Side-chain edits in a minibinder against a DUF4242 domain-containing protein

Target, from Pseudomonadota: MKTAFHPLRTLAVAALCALTLSGTALARDIGDTTSTNHRYVIQRSFPKGALDGLDAATKAKVNQTNARFGVKWLMSFANGDKTKTFCVYEGPTEAAIREAAKANHLPVDSITEVPVTLDAH

Starting binder, 67 residues: SDLKKRLEELYEELRDLLEELRKEPTPETQREFEEALEEVAELAEDEPWGMMVVDMYQEQYNRAVNQ

Structure prediction before any mutation:
């Protein structure tokens, strides 16, 4: 006899509520979807080899942790042996960027807000 | 420094052992990995990047032995 144990209710409810709340209902107040988030470059230092093991699961954990602070990792650039990184982030404040780095156990040499975009176009 | 050199050796060892663990987890390979990771944790105890590296390899180990 299957009692139809669909743990439907286990999962999605809280997340769906958060999504509907953050949806189009708030979009008007923040303009035409232009984020109030600010962009930062974080410089970090590592010993050679420390980042060689970086894999998709580790990156996913970093993204999940960042999300708790409203922080989003966009991309990183590194020198040849990956001992210095320049990580591009978005977040509501520099303090949020620092707290996310602390929670991820990532070093921070400096954080520079970079609100202006210059591209080759 | 001697610390950076030893850590580089340990990182290479950890990655090699993970490849072996992913193919076949054996008690010997598991012990070797655990010992190497413990040494990284000790050497990097006060380093700002230390917990990130240890947590990363610990999670990869857990996934490899529980596959």
């Amino acid at each position: 006899m299957k009692t139809a144990f669909h743990p439907l209710r286990t999962l999605a409810v809280a997340a769906l509520c958060a999504l509907t709340l953050s949806g189009t209902a708030l979009a008007r107040d923040i303009g035409d979807t232009t984020s109030t988030n600010h962009r930062y470059v974080i410089q970090r230092s590592f010993p050679k080899g420390a980042l060689d093991g970086l894999d998709a699961a580790t990156k996913a954990k970093v993204n999940q942790t960042n999300a708790r602070f409203g922080v989003k990792w966009l991309m990183s650039f590194a020198n040849g042996d990956k001992t210095k990184t320049f990580c591009v982030y978005e977040g509501p404040t520099e303090a949020a960027i620092r707290e996310a780095a602390k929670a991820n156990h990532l070093p921070v040499d400096s954080i520079t807000e970079v609100p202006v975009t210059l591209d080759a176009h | 420094s001697d610390l950076k050199k030893r850590l580089e050796e340990l990182y290479e060892e950890l990655r090699d052992l993970l490849e072996e663990l992913r193919k076949e987890p054996t008690p010997e390979t598991q012990r070797e990995f655990e010992e190497a990771l413990e040494e990284v944790a000790e050497l990097a105890e006060d380093e700002p990047w230390g917990m990130m590296v240890v947590d990363m390899y610990q999670e990869q180990y857990n996934r490899a032995v529980n596959q």

The site spanned the target's F46 to V62 and N104 to P107, a mix of loops and helices with hydrophobic side chains, glycines and a few charges. The binder met it mainly through helices 1 and 3. All structures and binding outcomes here were computed, and none was measured.

1. M51L+D55S, both in helix 3, was predicted to strengthen binding and became the best design so far. Leucine lay against target H105 as methionine had, while serine gave up the aspartate's faint touch on that histidine. These contacts did not explain the gain, and neither edit was tested alone.

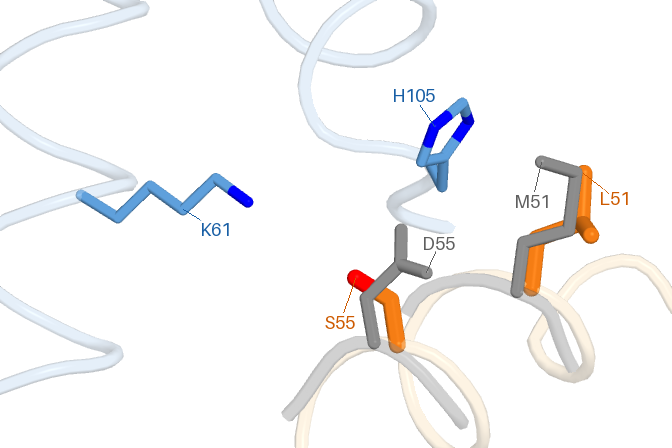
M51L+D55S beside target K61 and H105, with old side chains gray, new ones orange and target residues blue. The close-ups each come from a single predicted structure, whose polar contacts are dashed; a bond that most other predictions lack is treated as absent in the text.

2. R15N, in helix 1, was expected to hurt badly. Arginine had formed a salt bridge with target D52, which the shorter, neutral asparagine hardly reached. Binder Y57 also left target G53, and binder Q60 lost its hydrogen bond to target D55, so the bridge may have steadied neighboring contacts.

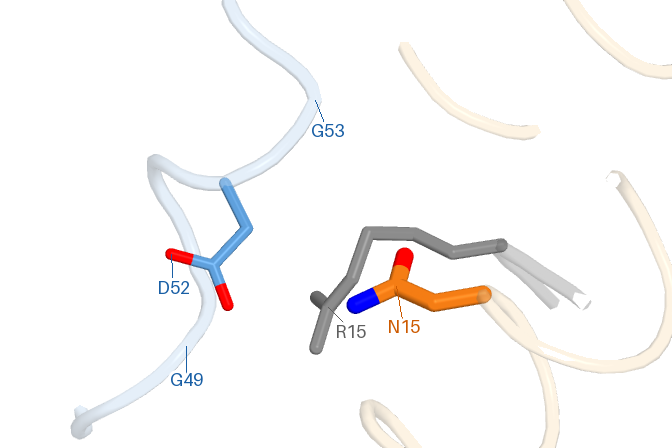
R15N with target G49, D52 and G53.

3. By the score, E8W in helix 1 was inferior. Glutamate had rested on target K48, and tryptophan covered both K48 and G49. The extra surface apparently did not make up for removing a negative charge beside a lysine.

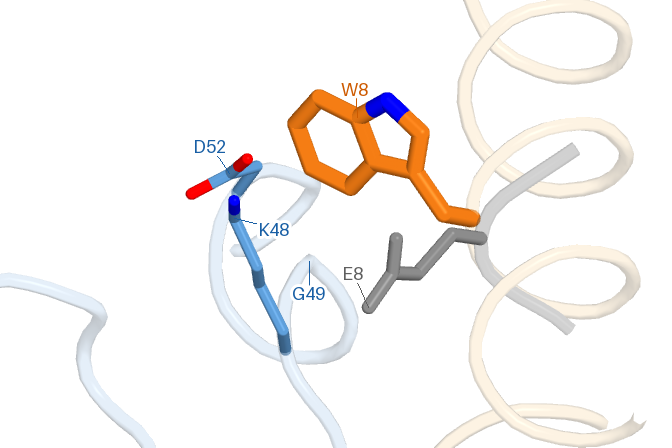
E8W with target K48, G49 and D52.

4. W49Y, in helix 3, was predicted to weaken binding. Tyrosine met the same target residues as tryptophan, F46, P47 and P107, but binder M52 came away from target F46. The different ring may have shifted the adjacent packing.

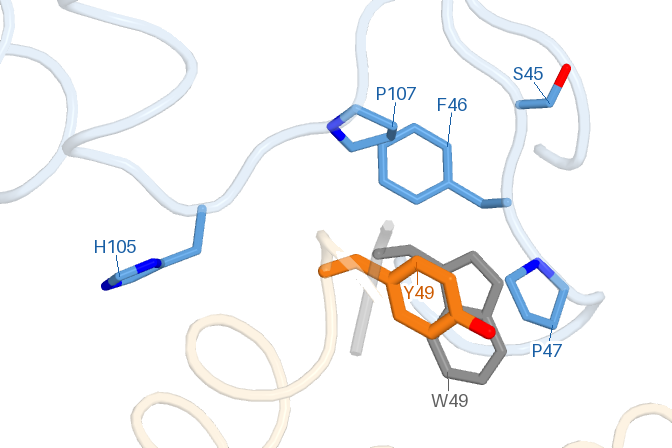
W49Y near target F46, P47 and P107.

5. E8L+Q60M was far inferior by the score, and the complex could not be modelled reliably. Binder E8 had touched target K48, while Q60 in helix 3 had hydrogen-bonded to target D55 and the G53 backbone. Hydrophobic replacements probably suited these polar partners poorly, though their effects could not be separated.

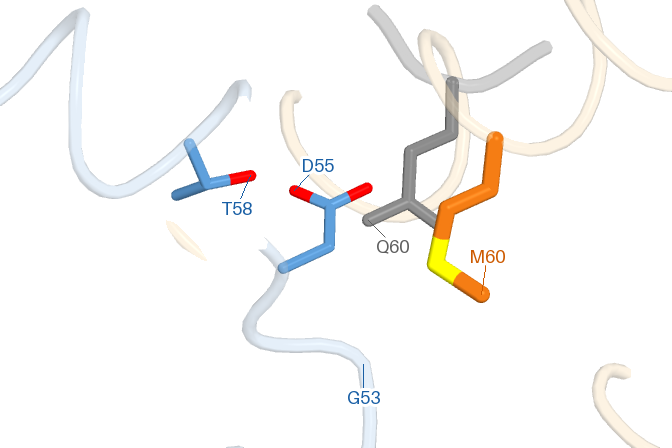
Q60M with target G53, D55 and T58.

6. A large loss of binding was predicted for R15Y+Y57R, with no dependable placement on the target. The pair removed the arginine that bridged to target D52 and the helix 3 ring that lay on target G53. The lost bridge was a plausible cause, given variant 2, but Y57R may have contributed.

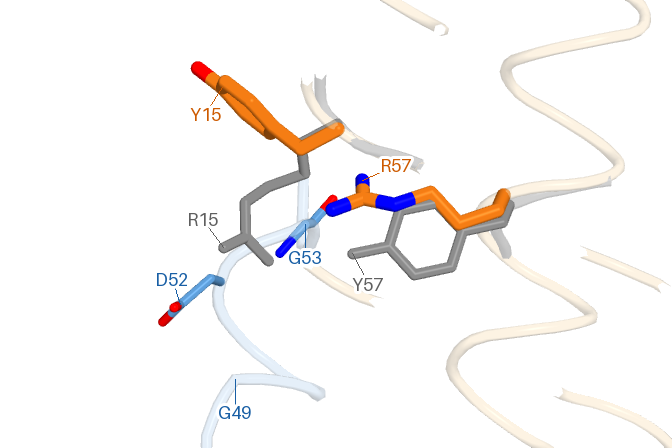
R15Y+Y57R laid onto the earlier design's pose, with target G49, D52 and G53.

7. L51M+M52F was predicted to strengthen binding greatly and was carried forward, along with D55S. The restored M51 stayed on target H105. At binder position 52, methionine had touched target F46, H105 and L106; phenylalanine kept the last two and traded F46 for T58 and V62. A rigid, nonpolar ring probably filled this space better, although the edit was not isolated.

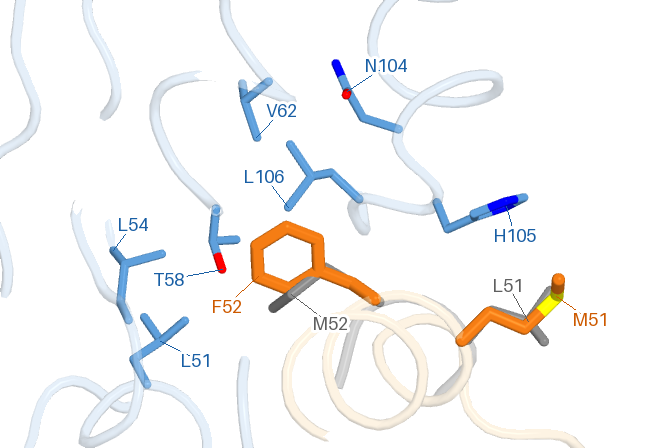
L51M+M52F with target T58, V62, H105 and L106.

8. E8R left predicted binding about unchanged and was not kept. Arginine still lay against target K48, now pairing like charges, and binder Y11 lost contact with target P47. Tolerance of this reversal suggested that charge alone did not explain variant 3.

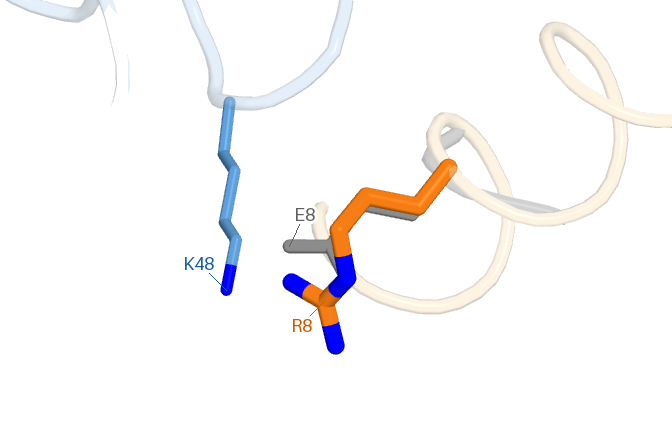
E8R beside target K48.

9. V53Y+M56L, in helix 3, was expected to hurt severely, and no trustworthy binding geometry emerged. Valine had only grazed target A50, while methionine had spread over target G53, L54 and T58. Tyrosine may have been too bulky, or branched leucine a poor substitute for flexible methionine.

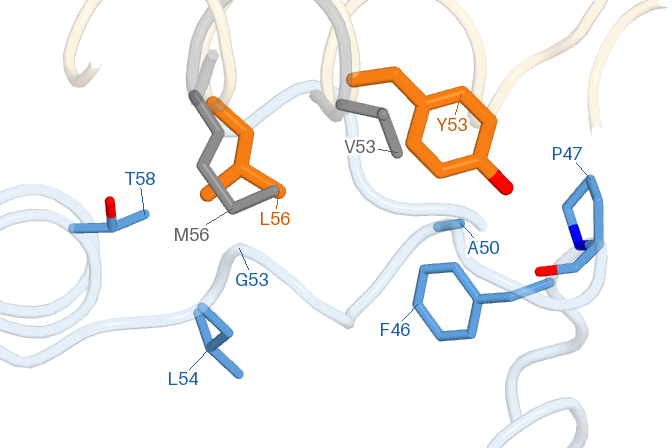
V53Y+M56L with target A50, G53, L54 and T58.

10. W49S was superior by the score and became the best design so far. Serine kept contact with target F46 and P107 but released P47. Binder K4 and E8 now reached that proline, and E8 hydrogen-bonded to the target K48 backbone. Removing the large ring seemingly let helix 1 settle closer, outweighing the loss of binder P48's contact with target P107 and binder E59's salt bridge to target K61.

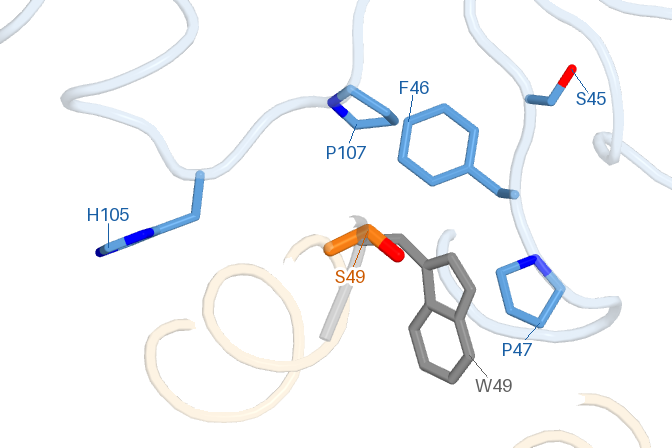
W49S near target F46, P47 and P107.

11. F52Y+Y57H was predicted to weaken binding sharply. The ring at binder position 52 exchanged target V62 for target L51, and histidine failed to hold the old Y57 contact with target G53. Binder Q60 also packed less against target D55, although the E59 salt bridge returned. This pair alone could not show which edit mattered.

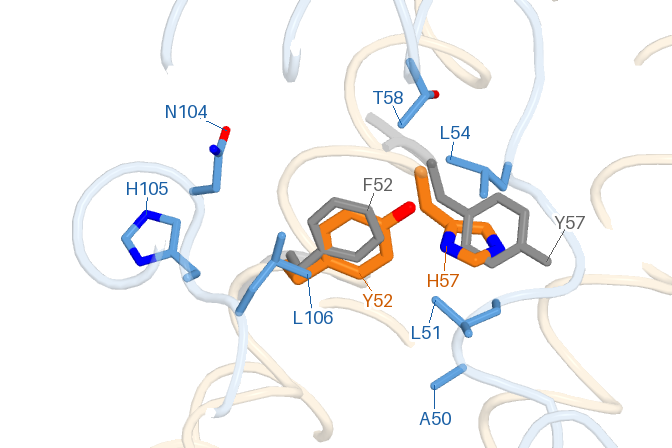
F52Y+Y57H with target L51, T58, H105 and L106.

12. By the score, E8K+F52Y was far inferior, and its position on the target was too uncertain to read contacts from. Lysine replaced the glutamate that had bonded to the target K48 backbone, while tyrosine added a hydroxyl to the ring beside target V62 and L106. Either could have disturbed the fit.

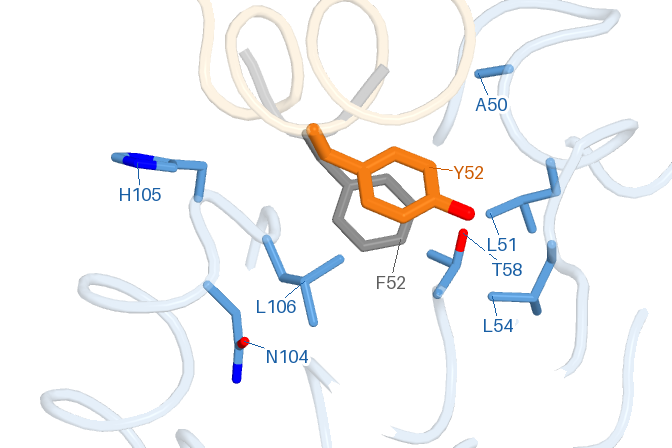
F52Y with target L51, L54, T58 and L106.

13. F52Y alone was expected to hurt greatly. The ring left target T58 and V62 for target L51, and binder K4 and E8 lost the contacts gained in variant 10. A new salt bridge from binder R22 to target D55 and a hydrogen bond from binder Q60 to target T58 did not compensate. The hydroxyl probably fitted this largely nonpolar spot poorly, which could also account for variants 11 and 12.

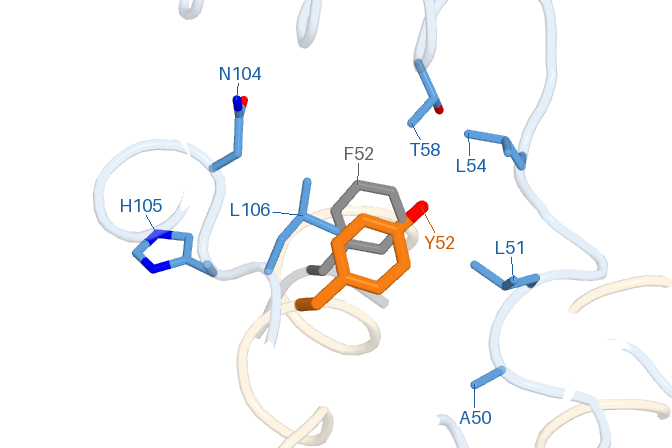
F52Y near target L51, T58, H105 and L106.

14. Weaker binding was predicted for E8K+Q60I. Lysine stayed against target K48 but lost the backbone hydrogen bond and the contact with target P47. Isoleucine still touched target D55, but its side chain could not make glutamine's hydrogen bonds to D55 and G53. The missing polar bonds were a likely cause, with each edit's share unknown.

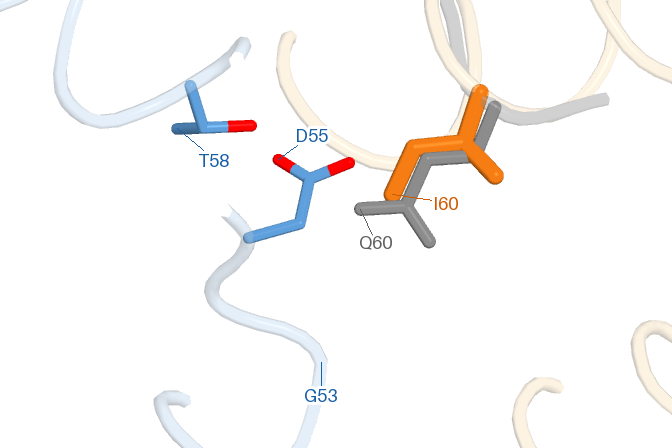
Q60I with target G53, D55 and T58.

15. Y11S, in helix 1, was much inferior by the score. Tyrosine had covered target P47, G49 and A50, whereas serine only brushed the last two. Elsewhere, binder F52 shifted off target H105 toward F46, L51 and L54. A broad ring suits a surface of proline and small residues, and this one may also have held the binder's orientation.

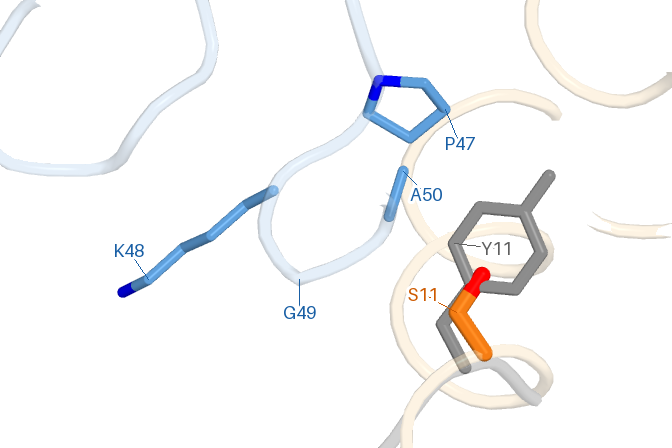
Y11S with target P47, G49 and A50.

16. Y11E+S49W was predicted to weaken binding greatly. Glutamate only skimmed target K48, G49 and A50 in place of tyrosine's close packing. Tryptophan reclaimed target P47, while binder K4 and E8 lost it. Variants 10 and 15 suggested that both the restored bulk and the missing tyrosine contributed.

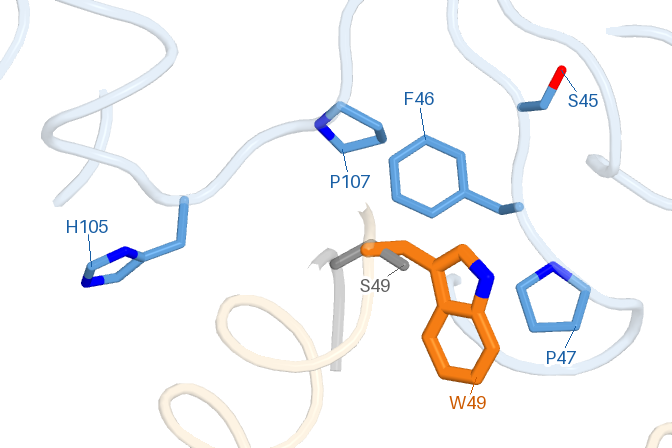
S49W near target F46, P47 and P107.

The overall best was variant 10: SDLKKRLEELYEELRDLLEELRKEPTPETQREFEEALEEVAELAEDEPSGMFVVSMYQEQYNRAVNQ

It differed from the start by W49S+M52F+D55S, was far superior to it by the score, and had a confidently predicted interface.

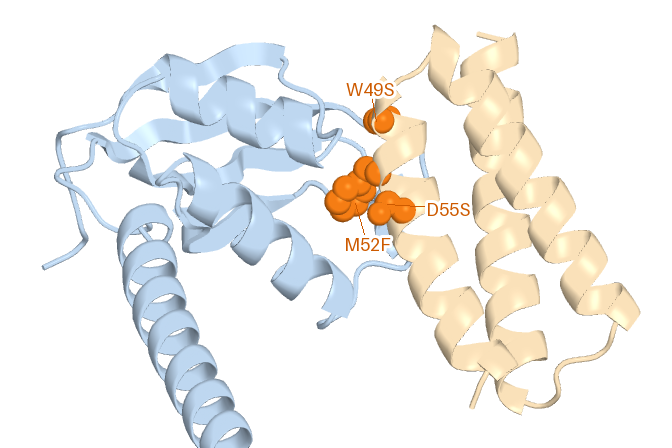
The whole final complex, with the target pale blue, the binder pale orange and side chains that differ from the start as orange spheres.

For this target, the predictions favored two aromatic anchors on the binder: Y11 over target P47, G49 and A50, and F52 among target T58, V62, H105 and L106. They also favored a long, positive R15 reaching target D52, and a small serine at binder position 49, apparently leaving helix 1 room to approach target P47.

Evidence for binder Q60's hydrogen bonds and the packing of V53, M56 and Y57 came only from paired edits. So did that for S55, which hydrogen-bonded to target K61 in the final model. Binder position 8 did best with glutamate or, while W49 was present, arginine.

The predictions argued against a hydroxyl on the binder's ring at 52, a small or acidic residue at 11, losing the arginine at 15, large aromatics at 8 or 49 and, less certainly, hydrophobic replacements at 60.